# Reading the interface between a minibinder and Csx3

The target is Csx3, a CRISPR-associated protein, and the binder is a helical miniprotein of 85 residues.

Target sequence: MSNIEFKINEKEDITVLEFVLPSGVINPENLKEIEPPDAVKSKFSNKLVVISGRGPIWLYCYLTHFYHVCKAIAVFDPRLQAAVVVQTHDDSHKNGDLIPIE

Starting binder sequence: NEEEELFENIVDSLLALANEYGVISKKEAKKIKKKLMKKYRKLAGSKKGKKLAEKADKIYEKYKKSYSREQGEKALRELLKLLND

Predicted complex (target, then binder):
Amino acid sequence: MSNIEFKINEKEDITVLEFVLPSGVINPENLKEIEPPDAVKSKFSNKLVVISGRGPIWLYCYLTHFYHVCKAIAVFDPRLQAAVVVQTHDDSHKNGDLIPIE
Amino acid sequence: NEEEELFENIVDSLLALANEYGVISKKEAKKIKKKLMKKYRKLAGSKKGKKLAEKADKIYEKYKKSYSREQGEKALRELLKLLND
């Protein structure tokens, strides 16, 4: 049984990468074993990827770094009902931009 | 076409890596991308085009988890070698 599950939800201009921790817990040692979807092979590296899920801060740091090759990265914040852009290689997005997610 | 799109995404990803670490500018990345895409399109459908795509994929797999300027420079150098083949 995997400690983390990923779901790719394609929207017109963005890709939402959802993660779920089936037990609600993930340990740092699991980072050596997790296999997030490859952005190039899954065809979302040239889109804004939105990372969404309930998990520890260091998991978000790891995933953000893992996807550093993507055009842009945002993290979903439920309080804002939006994703916050945290990294971009593209002039169409700026860090701190809010992307509404329904 | 899906094969060309995959090649383009690989090139964009490797150039983004090099740009992220300050190895090249965005203007330089655009110029290099243009040359690589032009070469790929000339070779598309040929045995040489297939080899070019395979080499690009191997470079991507080798460097996709790079975490240093040194690795970004190496990825760029290997990518630029594709223009000379």

The site on Csx3 combines a stretch from Asp38 to Asn46, a stretch from His65 to Val69, and the region around His89. Nothing here is measured in the laboratory: every structure is computed, and every outcome is a prediction drawn from it. Each variant is built on the current lead, the best design up to that point, and compared with it.

## The periphery: helices 2 and 3

The predicted consequence of changing the binder's Lys26 to Tyr is roughly unchanged binding. Lys26, in helix 2, forms a salt bridge with the target's Asp91, which a neutral tyrosine cannot keep. The variant has no reliable modelled placement on the target, so its contacts are unknown, but the tie suggests that the bridge contributes little. The starting design remains the lead.

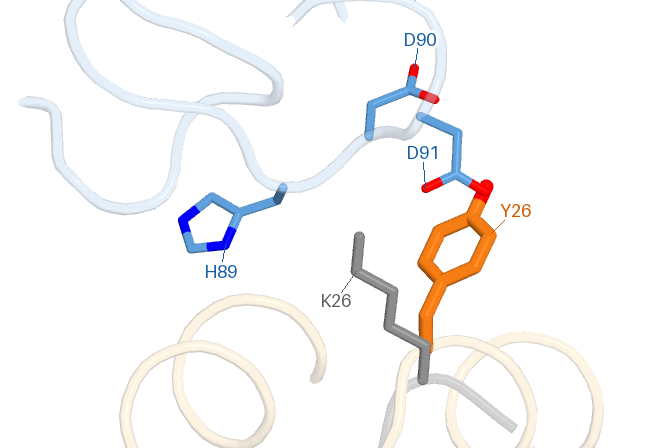
The binder's Lys26 to Tyr near the target's His89, Asp90 and Asp91, with the old side chain in gray, the new one in orange and target residues in blue. These views use one predicted model apiece and draw its polar contacts as dashes; some don't hold up in repeat predictions, and the text doesn't count them.

Placed in the current lead, Glu54 to Lys seems inconsequential for predicted binding. Neither side chain at this helix 3 position makes a lasting contact with Csx3, which probably explains why even a charge reversal passes unnoticed. The lead keeps Glu54.

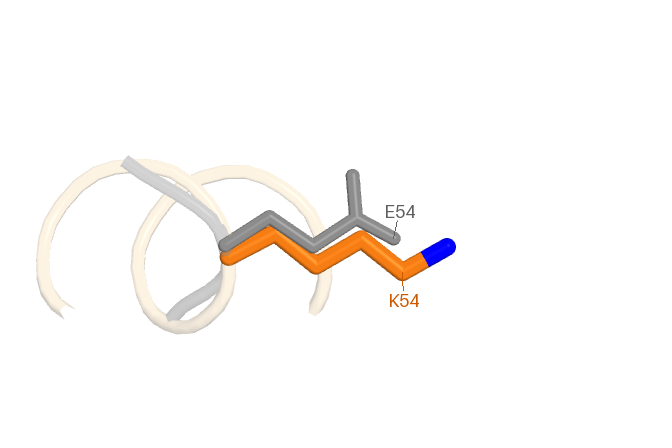
The binder's Glu54 to Lys, with no target residue close enough to be drawn.

## Facing Asp38, Val40 and Lys41

The variant combining Ser13 to Leu and Glu61 to Tyr is predicted to perform worse than the current lead. Ser13, in helix 1, only grazes the target's Val40, Ser45 and Val69, while Glu61, in helix 3, forms a salt bridge with the target's Lys41. The variant cannot be placed with confidence. Losing the charge pair is a plausible cause, but the leucine could also be responsible, and neither substitution is kept.

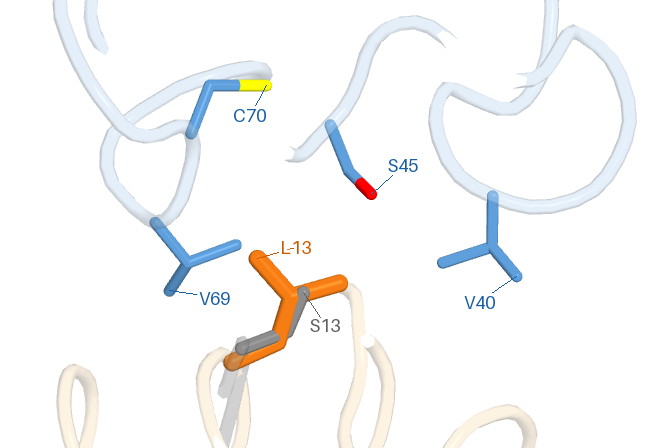
The binder's Ser13 to Leu beside the target's Val40, Ser45, Val69 and Cys70.

The computed binding outcome for Tyr60 to Lys is a loss. Tyr60, in helix 3, does two jobs: it hydrogen-bonds to the target's Asp38 and rests against both Asp38 and Val40. Lysine could in principle pair with the aspartate, but it offers no broad ring surface, and the variant's position on Csx3 is uncertain. Tyr60 stays.

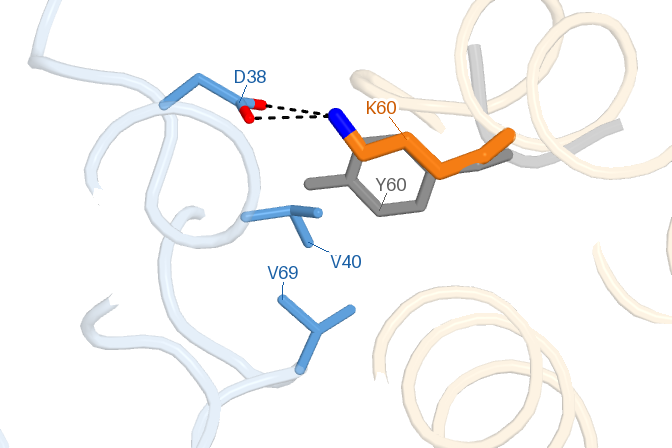
The binder's Tyr60 to Lys beside the target's Asp38, Val40 and Val69.

Changing Tyr60 to Phe together with Tyr67 to Phe weakens predicted binding. Tyr67 lies in the loop after helix 3 and leans on the target's His65. Both rings survive but both hydroxyls go, including the one Tyr60 can offer to the target's Asp38. With no trustworthy pose and two simultaneous changes, the loss cannot be assigned to either position. Both tyrosines remain.

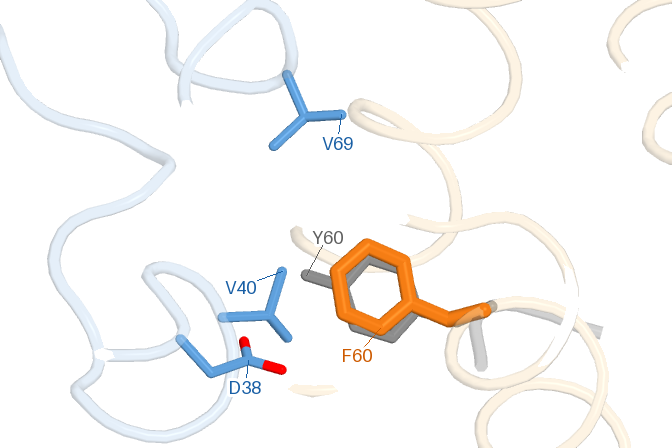
The binder's Tyr60 to Phe beside the target's Asp38, Val40 and Val69.

On its own, Tyr60 to Met appears unfavorable to modelled binding. Methionine is hydrophobic enough to suit the target's Val40, but it cannot donate a hydrogen bond to Asp38, and again no dependable pose emerges. Taken together, the variants at position 60 suggest that this spot prefers a ring and a hydroxyl in the same side chain. The lead is unchanged.

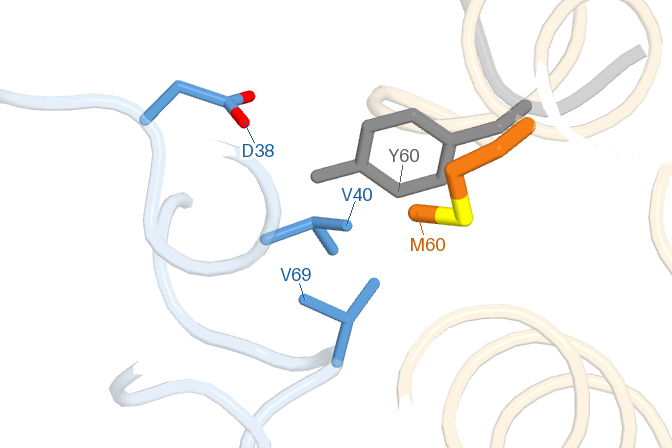
The binder's Tyr60 to Met beside the target's Asp38, Val40 and Val69.

The variant with Glu61 to Tyr and Tyr67 to Asp is expected to perform worse than the current lead. It gives up the acid that pairs with the target's Lys41 and the ring that meets His65, and its placement is unresolved. Both variants containing Tyr61 lose ground, which hints that the glutamate matters, although neither isolates it. These substitutions are dropped.

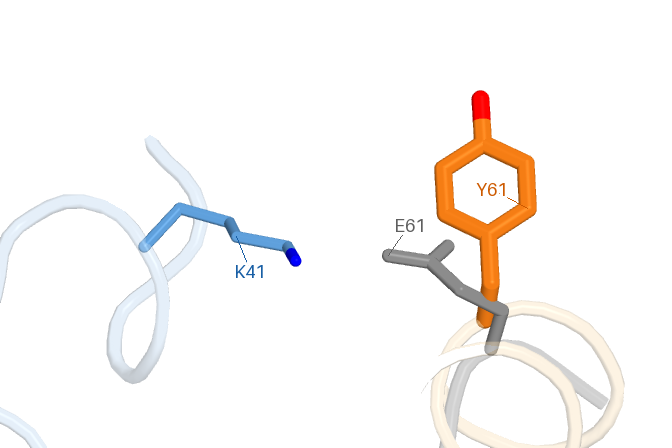
The binder's Glu61 to Tyr beside the target's Lys41.

## Around Val69, His68 and the neighboring surface

For Ser13 to Tyr with Glu20 to Tyr, the predicted binding outcome is a large gain. Both positions lie in helix 1. Where serine hardly reached the target, Tyr13 now settles against its Val40 and Val69. Tyr20 gives up the glutamate's hydrogen bond to the target's His68 but keeps contact with His68 and His89, whose flat rings suit an aromatic neighbor.

Nearby, the binder's Leu17 comes into contact with Val69 and its Tyr21 with His68, while the salt bridge from Lys26 to the target's Asp91 disappears. The likely benefit is a more continuous hydrophobic and aromatic face along helix 1, though neither tyrosine can take the credit alone. This variant becomes the current lead.

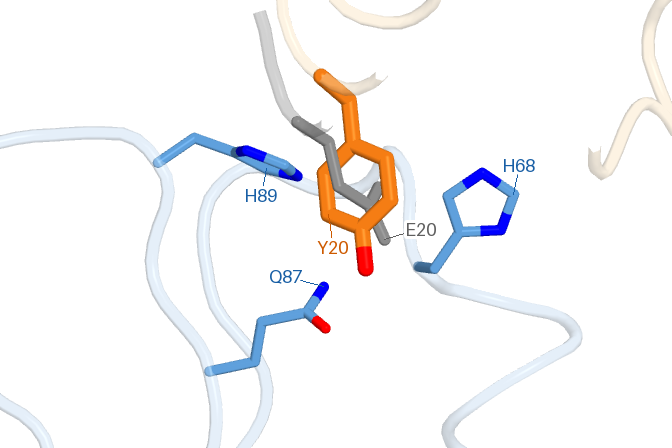
The binder's Glu20 to Tyr beside the target's His68, Gln87 and His89.

The predicted consequence of Lys64 to Phe is greatly weakened binding. Lys64, in the loop after helix 3, forms a salt bridge with the target's Asp38, whereas phenylalanine merely brushes that residue. The binder's Tyr60 also loses contact with the target's Lys41. Its Glu61 no longer sits near the like-charged Asp38, but any relief is evidently too small to compensate. Asp38 appears to need a positive partner, and Lys64 stays.

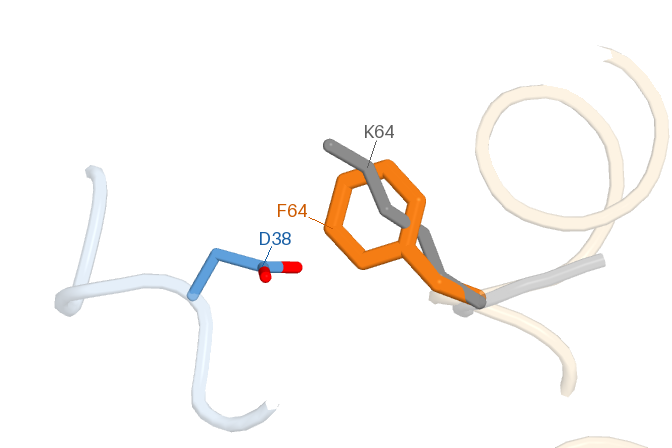
The binder's Lys64 to Phe beside the target's Asp38.

In the current lead, Leu17 to Ile seems unfavorable to predicted binding. Both side chains meet the target's Val69, and the binder's Tyr13 even gains a contact with the target's Ser45, so the contacts do not explain the drop. Isoleucine branches close to the backbone and may fit this helical position less well. Leu17 is retained.

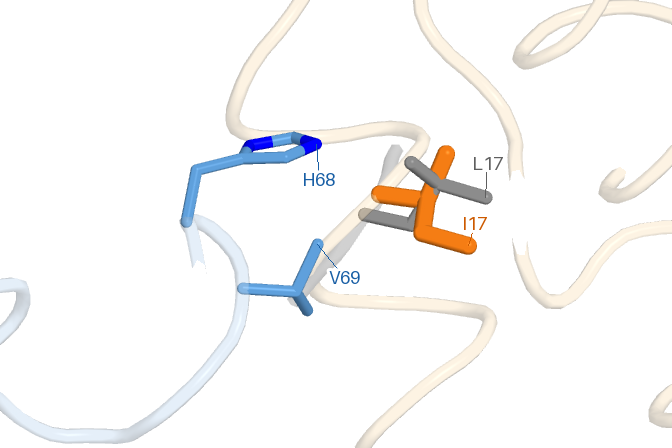
The binder's Leu17 to Ile beside the target's His68 and Val69.

The Tyr67 to Phe variant, now without a second substitution, is computed to perform worse than the current lead. In this lead Tyr67 lies against the target's His65 and His68, and phenylalanine does the same. The hydroxyl therefore seems to be worth something, although no specific contact shows why. Tyr67 stays.

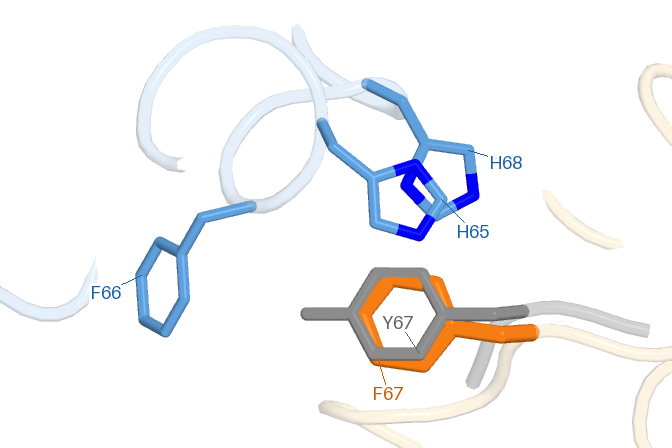
The binder's Tyr67 to Phe beside the target's His65, Phe66 and His68.

The modelled binding outcome for Ile10 to Val with Lys65 to Ala is a loss. In helix 1, isoleucine and valine both only skim the target's Val40. In the loop, Lys65 lies against the target's Phe66, as a lysine's long carbon chain can, and alanine makes no persistent contact. That is the more visible explanation, but the smaller residue at position 10 may also contribute. Neither change is kept.

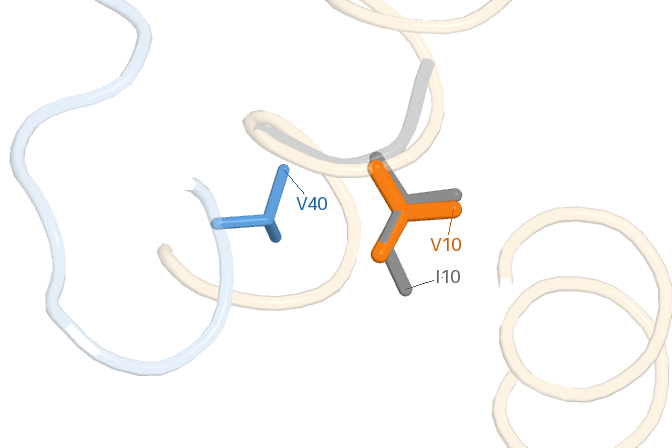
The binder's Ile10 to Val beside the target's Val40.

Changing Leu17 to Met weakens predicted binding. Methionine still reaches the target's Val69, so once more the contacts give no answer. Since both isoleucine and the more flexible methionine fall short, leucine's particular shape probably matters here, beyond its hydrophobicity. The lead keeps Leu17.

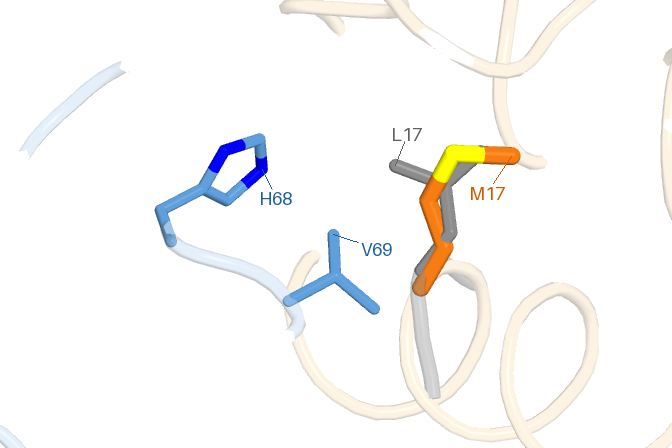
The binder's Leu17 to Met beside the target's His68 and Val69.

## Along helix 1, from the target's Lys43 to His89

Introduced into the current lead, Asn9 to Leu appears favorable to predicted binding. Asn9 hydrogen-bonds to the target's Asn46. Leucine gives up that bond and instead nestles against Asn46 and Lys43. The binder's Glu5 also gains contact and a salt bridge with Lys43, and its Glu61 is no longer close to the target's negatively charged Asp38.

An exposed hydrogen bond often earns little because water competes for it, so the better packing and charge pairing may outweigh its loss. Leu9 is carried forward.

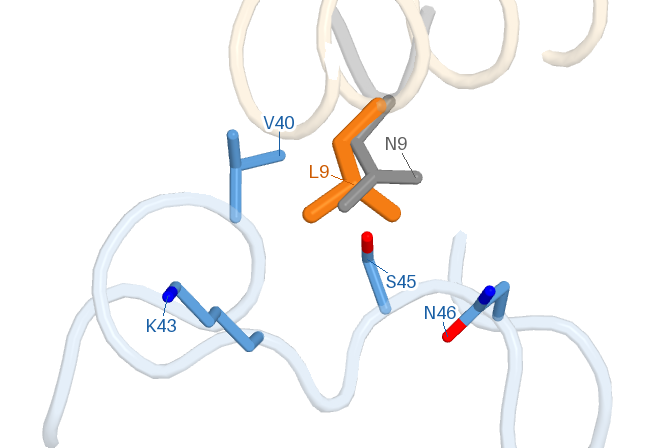
The binder's Asn9 to Leu beside the target's Val40, Lys43, Ser45 and Asn46.

The Asp12 to Glu variant is predicted to perform better than the current lead. Aspartate has no stable contact with Csx3, while glutamate, one carbon longer, just reaches the target's Asn46. So light a touch hardly explains the gain, and glutamate's greater preference for helices may also help. Glu12 joins the lead.

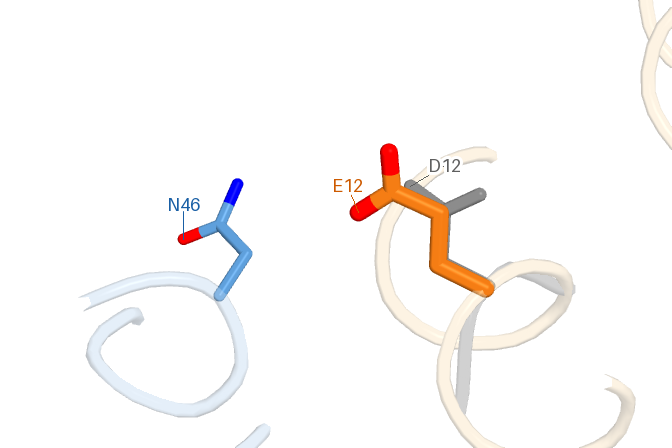
The binder's Asp12 to Glu beside the target's Asn46.

The computed binding outcome for Ala16 to Trp is a large loss. Alanine makes only glancing contact with the target's Val69. Tryptophan presses against the target's His68 and His89 and hydrogen-bonds to His89, and the binder's Leu6 gains contact with the target's Val40. However, the binder's Tyr20 loses both histidines and its Leu17 loses Val69. The bulky ring seems to displace neighbors that were contributing more than it does. Ala16 stays.

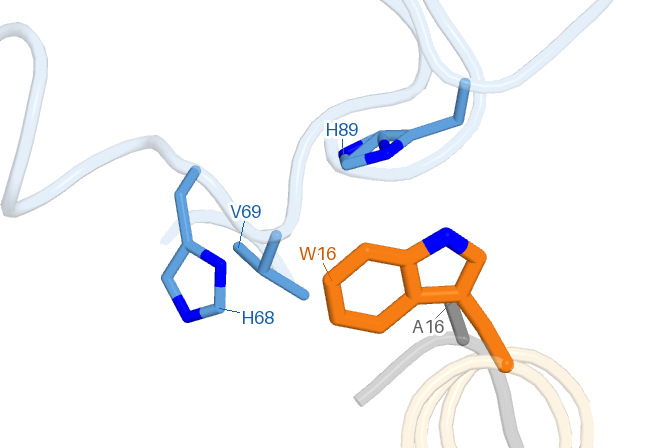
The binder's Ala16 to Trp beside the target's His68, Val69 and His89.

## The assembled interface

The best design overall carries Asn9 to Leu, Asp12 to Glu, Ser13 to Tyr and Glu20 to Tyr, all in helix 1. Its interface is modelled with confidence, and its predicted binding is far better than that of the starting design.

Final binder sequence: NEEEELFELIVEYLLALANYYGVISKKEAKKIKKKLMKKYRKLAGSKKGKKLAEKADKIYEKYKKSYSREQGEKALRELLKLLND

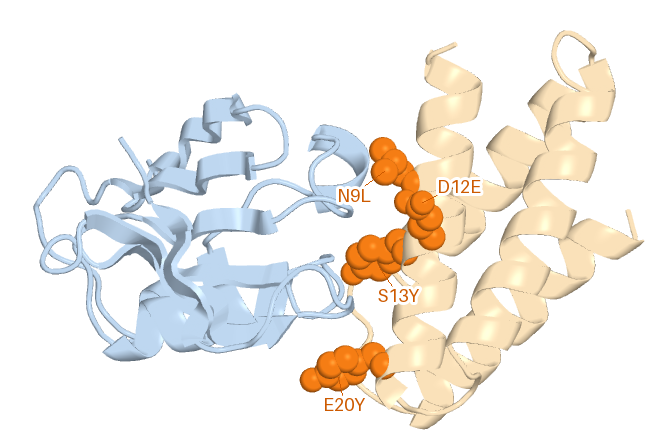
The whole final complex, with the target in pale blue, the binder in pale orange and the side chains that differ from the start as orange spheres.

## What Csx3 wants from a binder

The predictions favor a hydrophobic and aromatic face on helix 1. The binder's Tyr13 and Leu17 cover the target's valines, and its Tyr20 and Tyr21 engage the histidines, with Tyr13 and Tyr20 supported only as a pair. Leucine is preferred to asparagine at binder position 9, against the target's Lys43 and Asn46, and glutamate to aspartate at position 12.

Around that face, the models favor complementary charges. The target's Asp38 takes the binder's Lys64 and a hydrogen bond from its Tyr60. The target's Lys41 pairs with the binder's Asp57 and Glu61, and its Lys43 with Glu2 and Glu5, though none of these acids is tested alone. In the binder's loop, Tyr67 suits the target's His65 and His68, and Lys65 lies along the target's Phe66.

The predictions argue most strongly against a bulky ring at binder position 16 and against trading the charge of Lys64 for a hydrophobic ring. They also disfavor replacing Tyr60, and even conservative changes to Leu17 or Tyr67. Added bulk is favored only where it leaves the neighboring packing in place.